# Shaping a minibinder for a probable acetyltransferase

The site on this target, a probable acetyltransferase of phosphonate metabolism from Thermus thermophilus, poses a problem of mixed chemistry. Its loops place aromatic rings beside charged side chains and exposed backbone, so a binder must cover greasy surface without leaving buried polar groups unpaired.

Target sequence: MPWPDPIVAPTARVRGSQLARYTCVGEESVLEESVLGDYSYVMERCFLQNAHLGRFVSVAAHVCLGAPEHPLDRPSTHHFTYRSAQYGLGEDGKAFFHWRGLQKVEVDHDVWIGHGAVVLAGVRIGRGAVVGAGSVVTRDVPPYRASGPTSPPWSTSSW

Starting binder, 64 residues: SREERRRIALQKLEQMEWFWLVFKGEVPLSSGPEARLTPEQKARVEADPEFQAIKAEMLKEFDA

This is the structural model for those sequences.
């Protein structure tokens, strides 16, 4: 059976990413080094960096997945780290690349991430969890737990 | 709890009816998962055997 192509909005930017069957990416969203499993979607104006989403994941608008926890870990922000790699040791660059690889956001199956939520790099969100609108998620979320505001995720998508 | 998980699954199934119609080209993605579907639209989606297969896959994910 042929599968439908992913629906990627014209203004979306998708780079280094894998989109499975029945996936959607909304207007002005940016996906970098990310994976969307079957039946998962990302609404408009989201930013996903190194985010691995399972199946049936719902990401509402204005969500950030993979926000850096420490600004000092960005090479473009802290030229001292960048200069150390540039001065020929290469070890800072290799360490930075390895560290960035460990900053994956893992979103398990059936997760719902509410409007305007921010999930820091390195966080794992367990199956069936609900991340409330506007939440800042700094730690792993257990399966089937609600994190953040008490309002239903549905009501926040109407903002 | 198992009861809360079932409640969340039912809410997610309603969202999937909208999502399915997005793929069928009947509603735009920009309408969002809170779009009100007509009873005719809902009946058509529920009668779709491909949608029923996807629904069955989703329900298995909640049993793990």
């Amino acid at each position: 059976m042929p599968w439908p192509d992913p629906i990627v909005a014209p203004t979306a930017r998708v780079r280094g990413s894998q989109l499975a069957r029945y996936t959607c990416v909304g207007e002005e969203s940016v996906l970098e080094e990310s994976v969307l499993g079957d039946y998962s979607y990302v609404m408009e104006r989201c930013f996903l960096q190194n985010a691995h989403l399972g199946r049936f994941v719902s990401v509402a608008a204005h969500v950030c997945l993979g926000a850096p926890e420490h600004p000092l870990d960005r090479p473009s922000t802290h030229h001292f780290t960048y200069r150390s790699a540039q001065y020929g040791l290469g070890e800072d660059g290799k360490a930075f690349f390895h560290w960035r690889g460990l900053q994956k956001v893992e979103v398990d199956h059936d997760v719902w991430i509410g409007h305007g939520a921010v999930v820091l790099a390195g966080v794992r969100i367990g199956r069936g969890a609900v991340v409330g609108a506007g939440s800042v998620v700094t730690r792993d979320v257990p399966p089937y737990r609600a994190s953040g505001p008490t309002s239903p995720p549905w009501s926040t998508s109407s903002w | 709890s198992r009861e809360e998980r079932r409640r969340i699954a039912l809410q997610k199934l309603e969202q999937m009816e909208w999502f399915w119609l997005v793929f069928k080209g009947e509603v735009p993605l920009s309408s969002g998962p809170e779009a009100r579907l007509t009873p005719e639209q809902k009946a058509r989606v529920e009668a779709d055997p491909e949608f029923q297969a996807i629904k069955a896959e989703m329900l298995k994910e909640f049993d793990a």

All structures and effects here come from computation rather than experiment. Each trial mutates the binder and is compared with the parent sequence, the best design up to that point.

## The faces of helices 1 and 3

Trial 1. What does Q11E in helix 1 do?

Prediction: It is neutral. The glutamine has no steady partner, and the glutamate rests against target W154, a contact that apparently adds little.

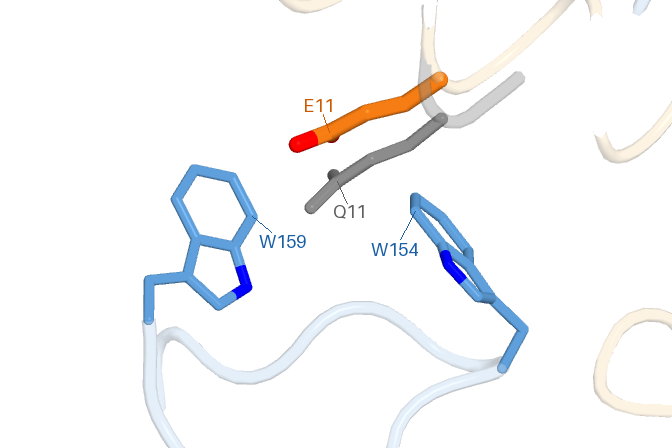
Q11E near target W154 and W159, with the old side chain gray, the new one orange and target residues blue. These views use one predicted model apiece and draw its polar contacts as dashes; a bond that most other predictions lack is treated as absent in the text.

Trial 2. How does Q15F+E61A fare?

Prediction: The pair ranks lower. In the parent sequence, Q15 in helix 1 hydrogen-bonds to target Y41 and S58, and E61 in helix 3 forms a salt bridge with target R55. Neither replacement can make such bonds, but the mutant cannot be placed reliably, so the cause is uncertain.

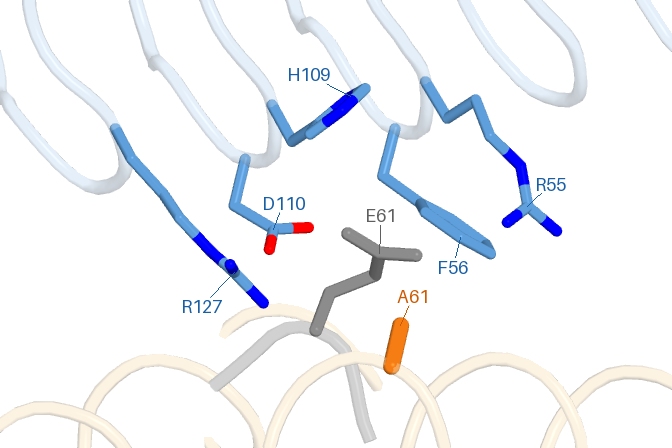
E61A with target R55, F56 and H109.

Trial 3. What follows from F23A in helix 1?

Prediction: Computed binding is about unchanged. The ring covers target P4, I7, Y22, T23 and C24, whereas alanine only grazes I7. This broad contact seems to contribute less than its extent suggests.

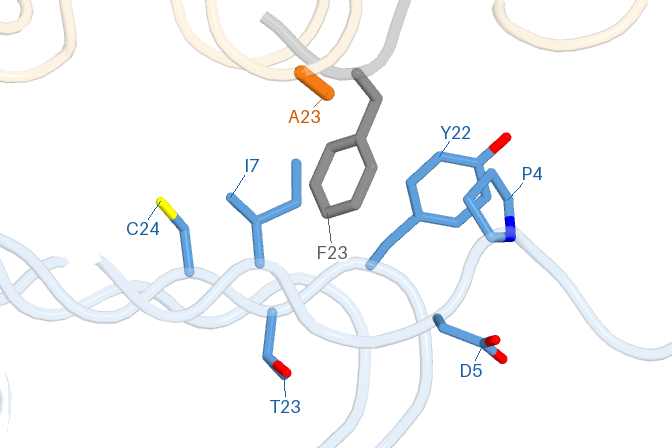
F23A with target P4, I7, Y22, T23 and C24.

Trial 4. Where does Q11W+P33M+E61L rank?

Prediction: It is roughly level with the parent sequence. W11 finds target W112 and P153, loop residue 33 shifts from target W154 to P153, and L61 trades the salt bridge for packing against target R55, F56 and H109. Binder K12 gains a salt bridge to target D110, but K12 and Q15 both lose their bonds to target S58. Gains and losses may cancel.

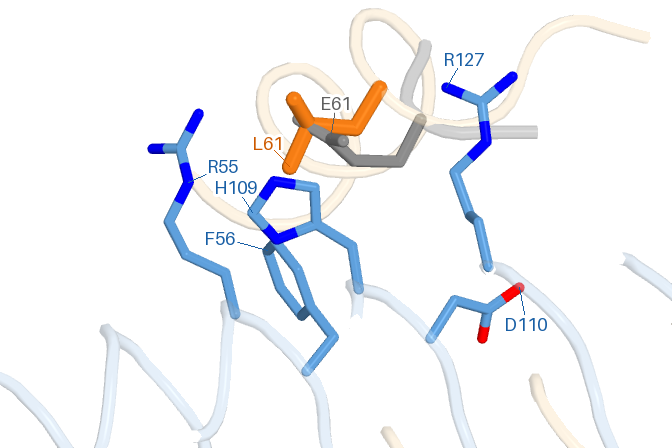
E61L with target R55, F56 and H109.

## The binder loop and its flanking helices

Trial 5. What is the effect of L29F in the loop?

Prediction: Computed binding goes up, and this becomes the parent sequence. Leucine touches target C24 and M43, while phenylalanine also reaches G26, Y41 and V42. The larger, flat side chain probably fills this mostly nonpolar patch more completely.

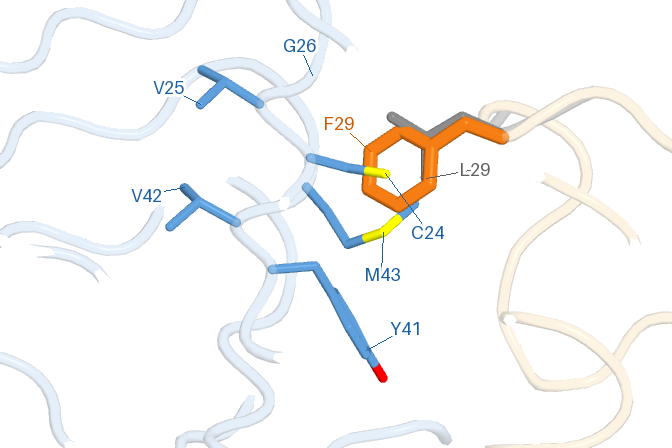
L29F with target C24, G26, Y41, V42 and M43.

Trial 6. How does R5K in helix 1 compare?

Prediction: The mutation is neutral. Arginine lies against target Y144 and lysine finds no lasting partner, so that contact appears dispensable.

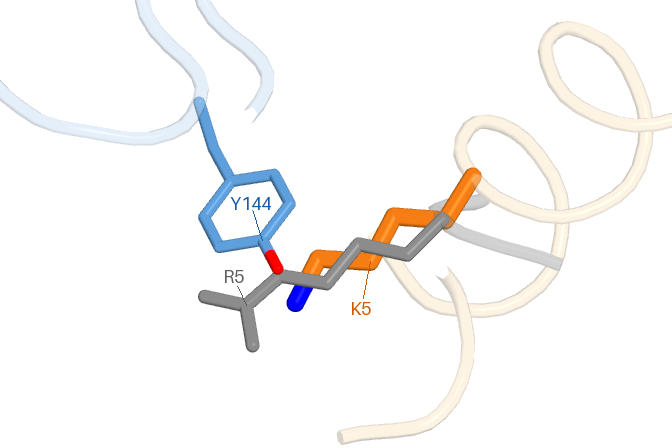
R5K beside target Y144.

Trial 7. What happens with E57I in helix 3?

Prediction: The ranking hardly moves. Salt bridges to target R21 and R55 and a hydrogen bond to target Y39 give way to contact with target F56. Burying nonpolar surface may compensate, or the charge pairs may be worth little in water.

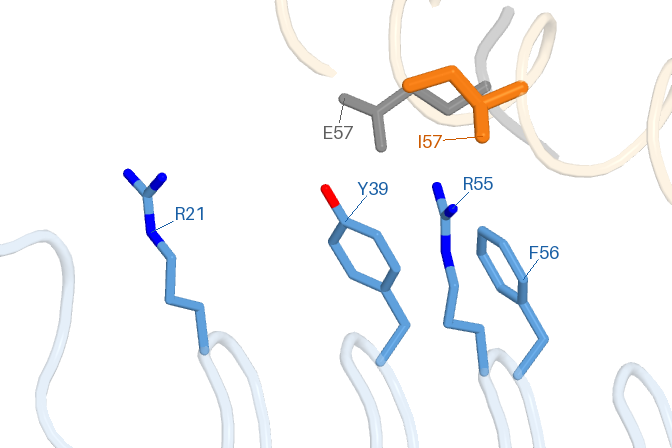
E57I with target R21, Y39, R55 and F56.

Trial 8. What does F29Y do in the loop?

Prediction: It is strongly disfavored by the calculation. Tyrosine keeps target C24 and G26 and hydrogen-bonds to target E27, but leaves Y41, V42 and M43. The hydroxyl's need for a polar partner likely draws the ring off its nonpolar seat.

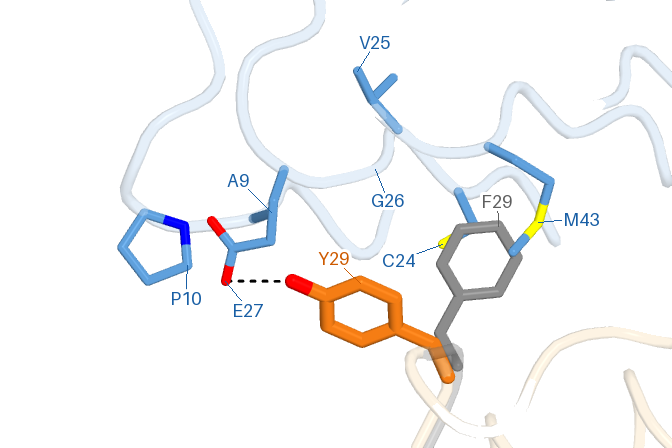
F29Y with target C24, G26, E27 and M43.

Trial 9. And F29M?

Prediction: Computed binding goes down, so F29 stays. Methionine touches target C24, V25, G26 and M43 but, like leucine and tyrosine, misses Y41 and V42. Being hydrophobic seems insufficient without the right shape.

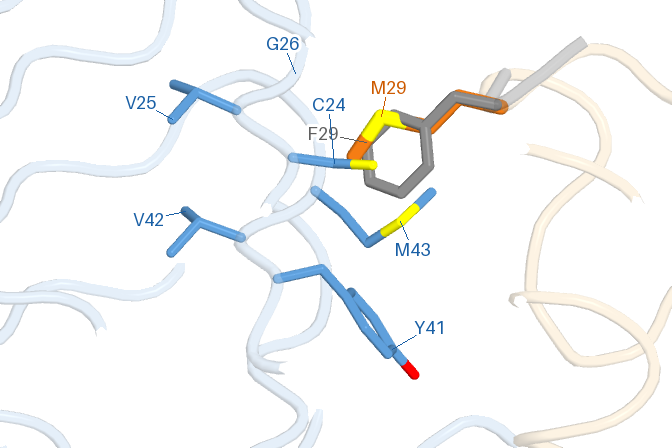
F29M with target C24, V25, G26, Y41 and M43.

## Around the target's aromatic rings

Trial 10. How does M16L in helix 1 fare?

Prediction: It is expected to boost binding and is carried forward. Methionine touches target Y39 and F56, leucine only F56, while binder I8, Q11 and I54 gain contacts. The less flexible leucine may seat the helix better.

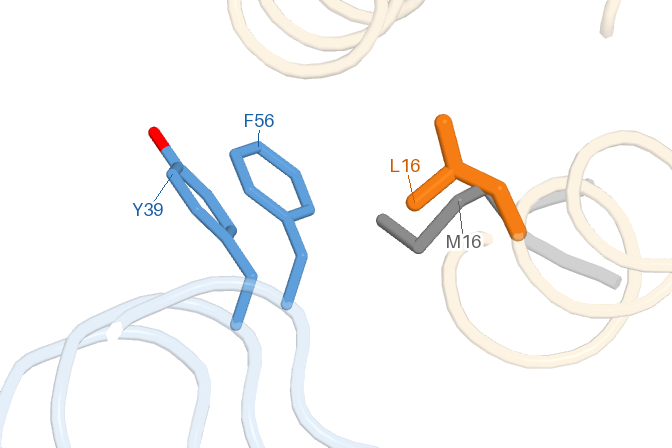
M16L with target Y39 and F56.

Trial 11. What comes of Q11G+F19L+E61L?

Prediction: The trio ranks higher and enters the parent sequence. Glycine nearly abandons target W112, and L19 keeps target Y39 and Y41 while releasing Y22, T23 and C24. L61 loses the salt bridge to target R55 but stays against F56 and H109, where a nonpolar side chain is plausibly easier to bury. No single mutation can be credited, and E61L also appears in the neutral trial 4.

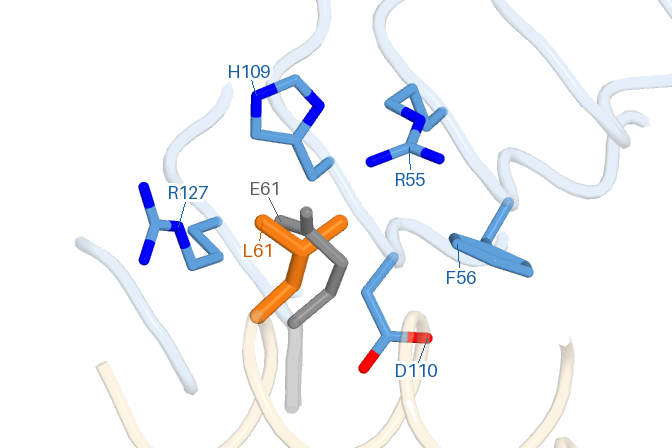
E61L with target R55, F56, H109 and R127.

Trial 12. What about L16I?

Prediction: This is deleterious. Both isomers touch target F56, so the contacts do not explain the difference. Isoleucine branches closer to the backbone, which may suit the helix less well than leucine does.

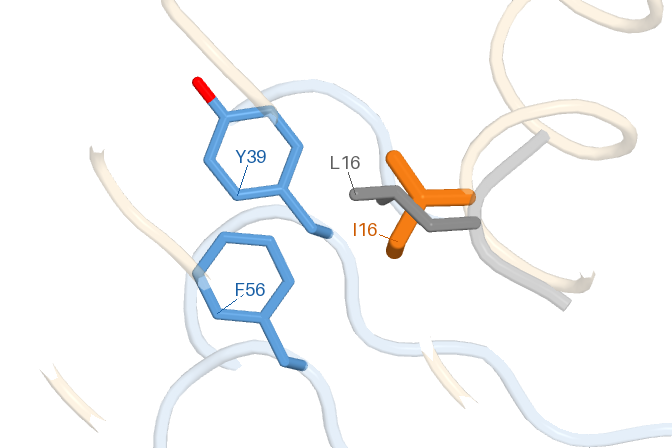
L16I with target Y39 and F56.

Trial 13. How does W20F+F23H+M58Y compare?

Prediction: The calculation favors the set, and all three are kept. F20 meets target Y22 as tryptophan does. H23 preserves the old ring's contacts and adds a hydrogen bond to the backbone of target T23. In helix 3, Y58 retains target F56 and bonds to target D110. Rings that also satisfy polar groups may explain the gain, though none is tested alone.

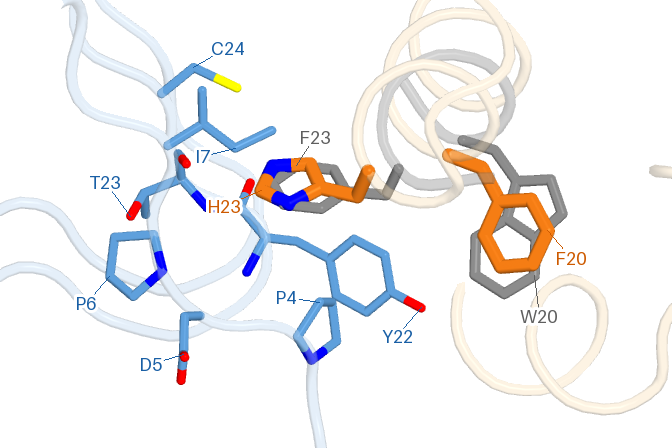
F23H and W20F with target P4, I7, Y22, T23 and C24.

## Helix 1 and the target's polar groups

Trial 14. What does I8R+Q15E do?

Prediction: Computed binding rises, giving a new parent sequence. Residue 8 leaves target W112, bonds to the backbone of target G128 and lies along V130 and W154. E15 keeps glutamine's bonds to target Y41 and S58, whose hydroxyls suit a carboxylate. Either mutation could be responsible.

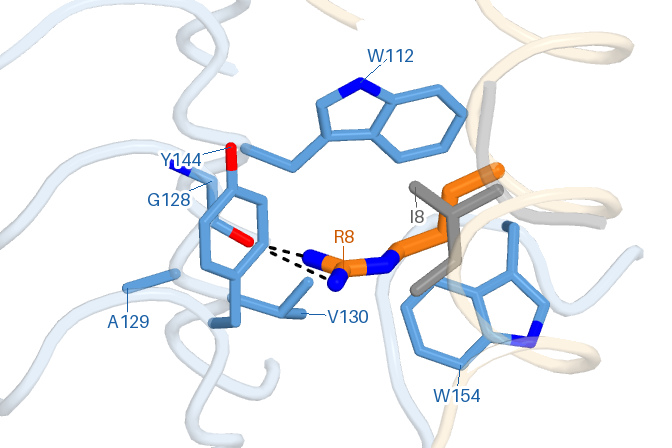
I8R with target W112, G128, V130 and W154.

Trial 15. What is the effect of E17Q?

Prediction: The calculation shows no clear preference. Neither side chain steadily contacts the target, so the charge probably matters little.

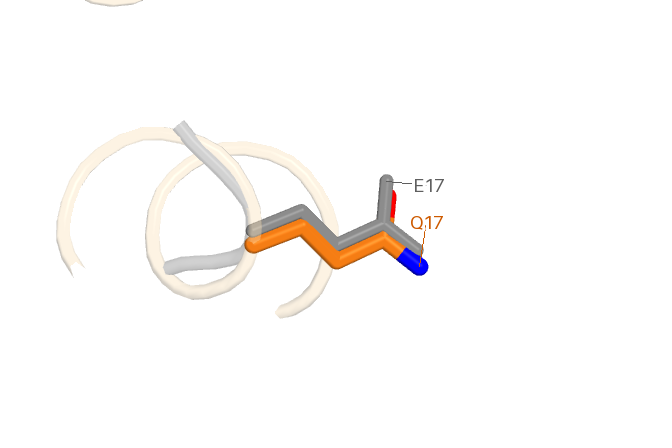
E17Q, with no target residue close enough to draw.

Trial 16. Where does K12M+E15F+Y58F rank?

Prediction: It falls below the parent sequence. All three remove hydrogen bonds to the target: K12's to S58 and the F56 backbone, E15's to Y41 and S58, and Y58's to D110. M12 makes only glancing contact, F15 moves to target W112, and F58 keeps its packing. Stranded polar groups are a likely cost, but the blame cannot be divided.

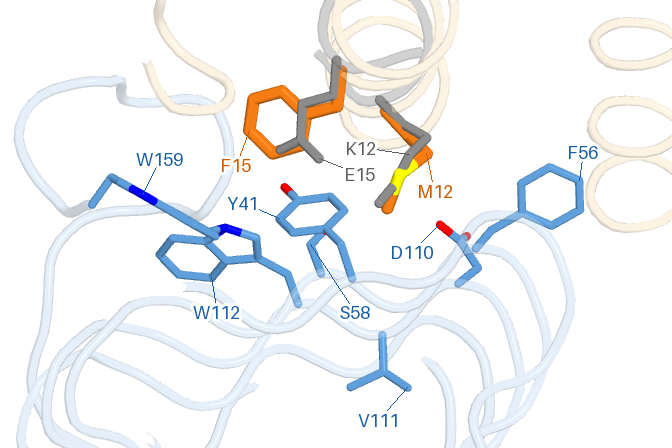
K12M and E15F with target Y41, F56, S58 and W112.

Trial 17. What happens with A9L?

Prediction: It is beneficial and is retained. Neither residue has a steady target partner, and binder R5, R8 and K12 each lose some packing, so the contacts offer no explanation. An effect on the binder's own fold is possible.

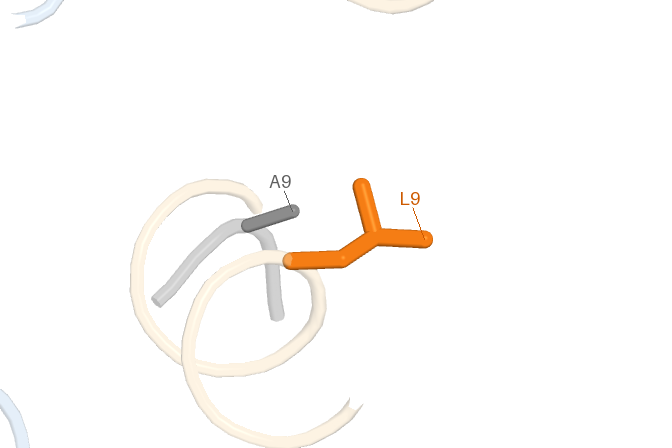
A9L, with no target residue near enough to show.

Trial 18. How does E15M+W18L+E50M fare?

Prediction: The combination is expected to diminish binding. M15 touches target Y41, W112 and W159 but cannot keep the bonds to Y41 and S58. L18 shifts from target Y41 to W159, and M50 in helix 3 exchanges a hydrogen bond to target Y22 for contact with P2. The new nonpolar contacts apparently fail to repay these losses.

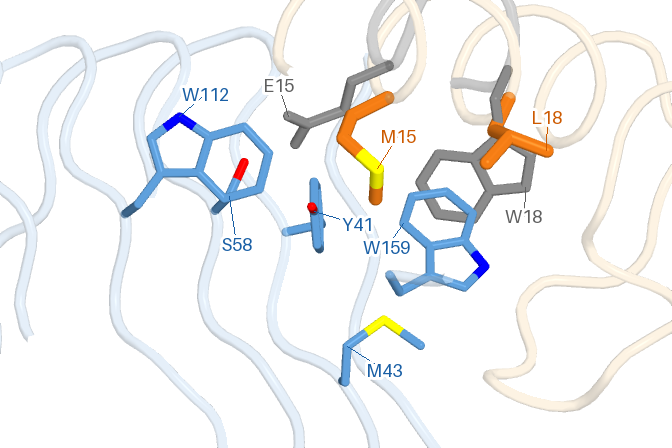
E15M and W18L with target Y41, S58, W112 and W159.

## What the target asks of a binder

The best design comes from trial 17. It ranks far above the start, with a confidently predicted interface.

Final sequence: SREERRRRLLGKLEELEWLFLVHKGEVPFSSGPEARLTPEQKARVEADPEFQAIKAEYLKLFDA

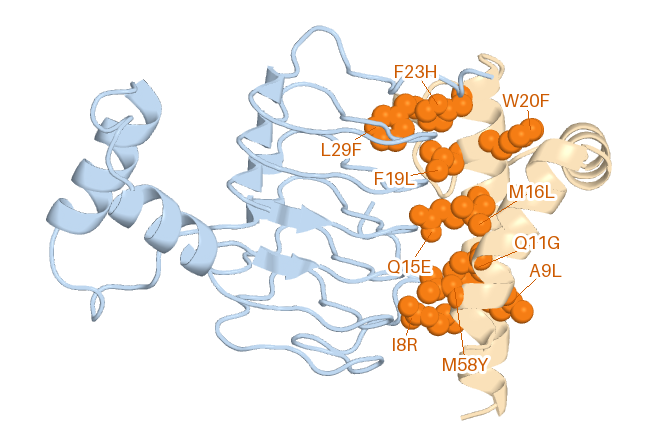
The whole final complex, with the target pale blue, the binder pale orange and side chains that differ from the start as orange spheres.

The clearest preferences come from single mutations in the binder. The predictions favor phenylalanine at 29, spanning the target patch from C24 to M43, and leucine at 16, against target F56. Leucine at 9 is also favored, for unclear reasons.

Evidence from combined mutations supports a polar center, with binder K12 and E15 bonding to target S58, the F56 backbone and Y41. Around it, the favored sets place arginine at 8 by target G128, histidine at 23 by the T23 backbone, tyrosine at 58 by D110, and nonpolar residues at 19, 20 and 61 against the target's rings. Binder positions 5, 11, 17 and 57 tolerate the changes tried, and 23 even accepts alanine.

The calculations argue against tyrosine above all at 29, and against methionine there or isoleucine at 16. Nonpolar residues at 15 also look best avoided, since every variant carrying one ranks lower, although each has other mutations too.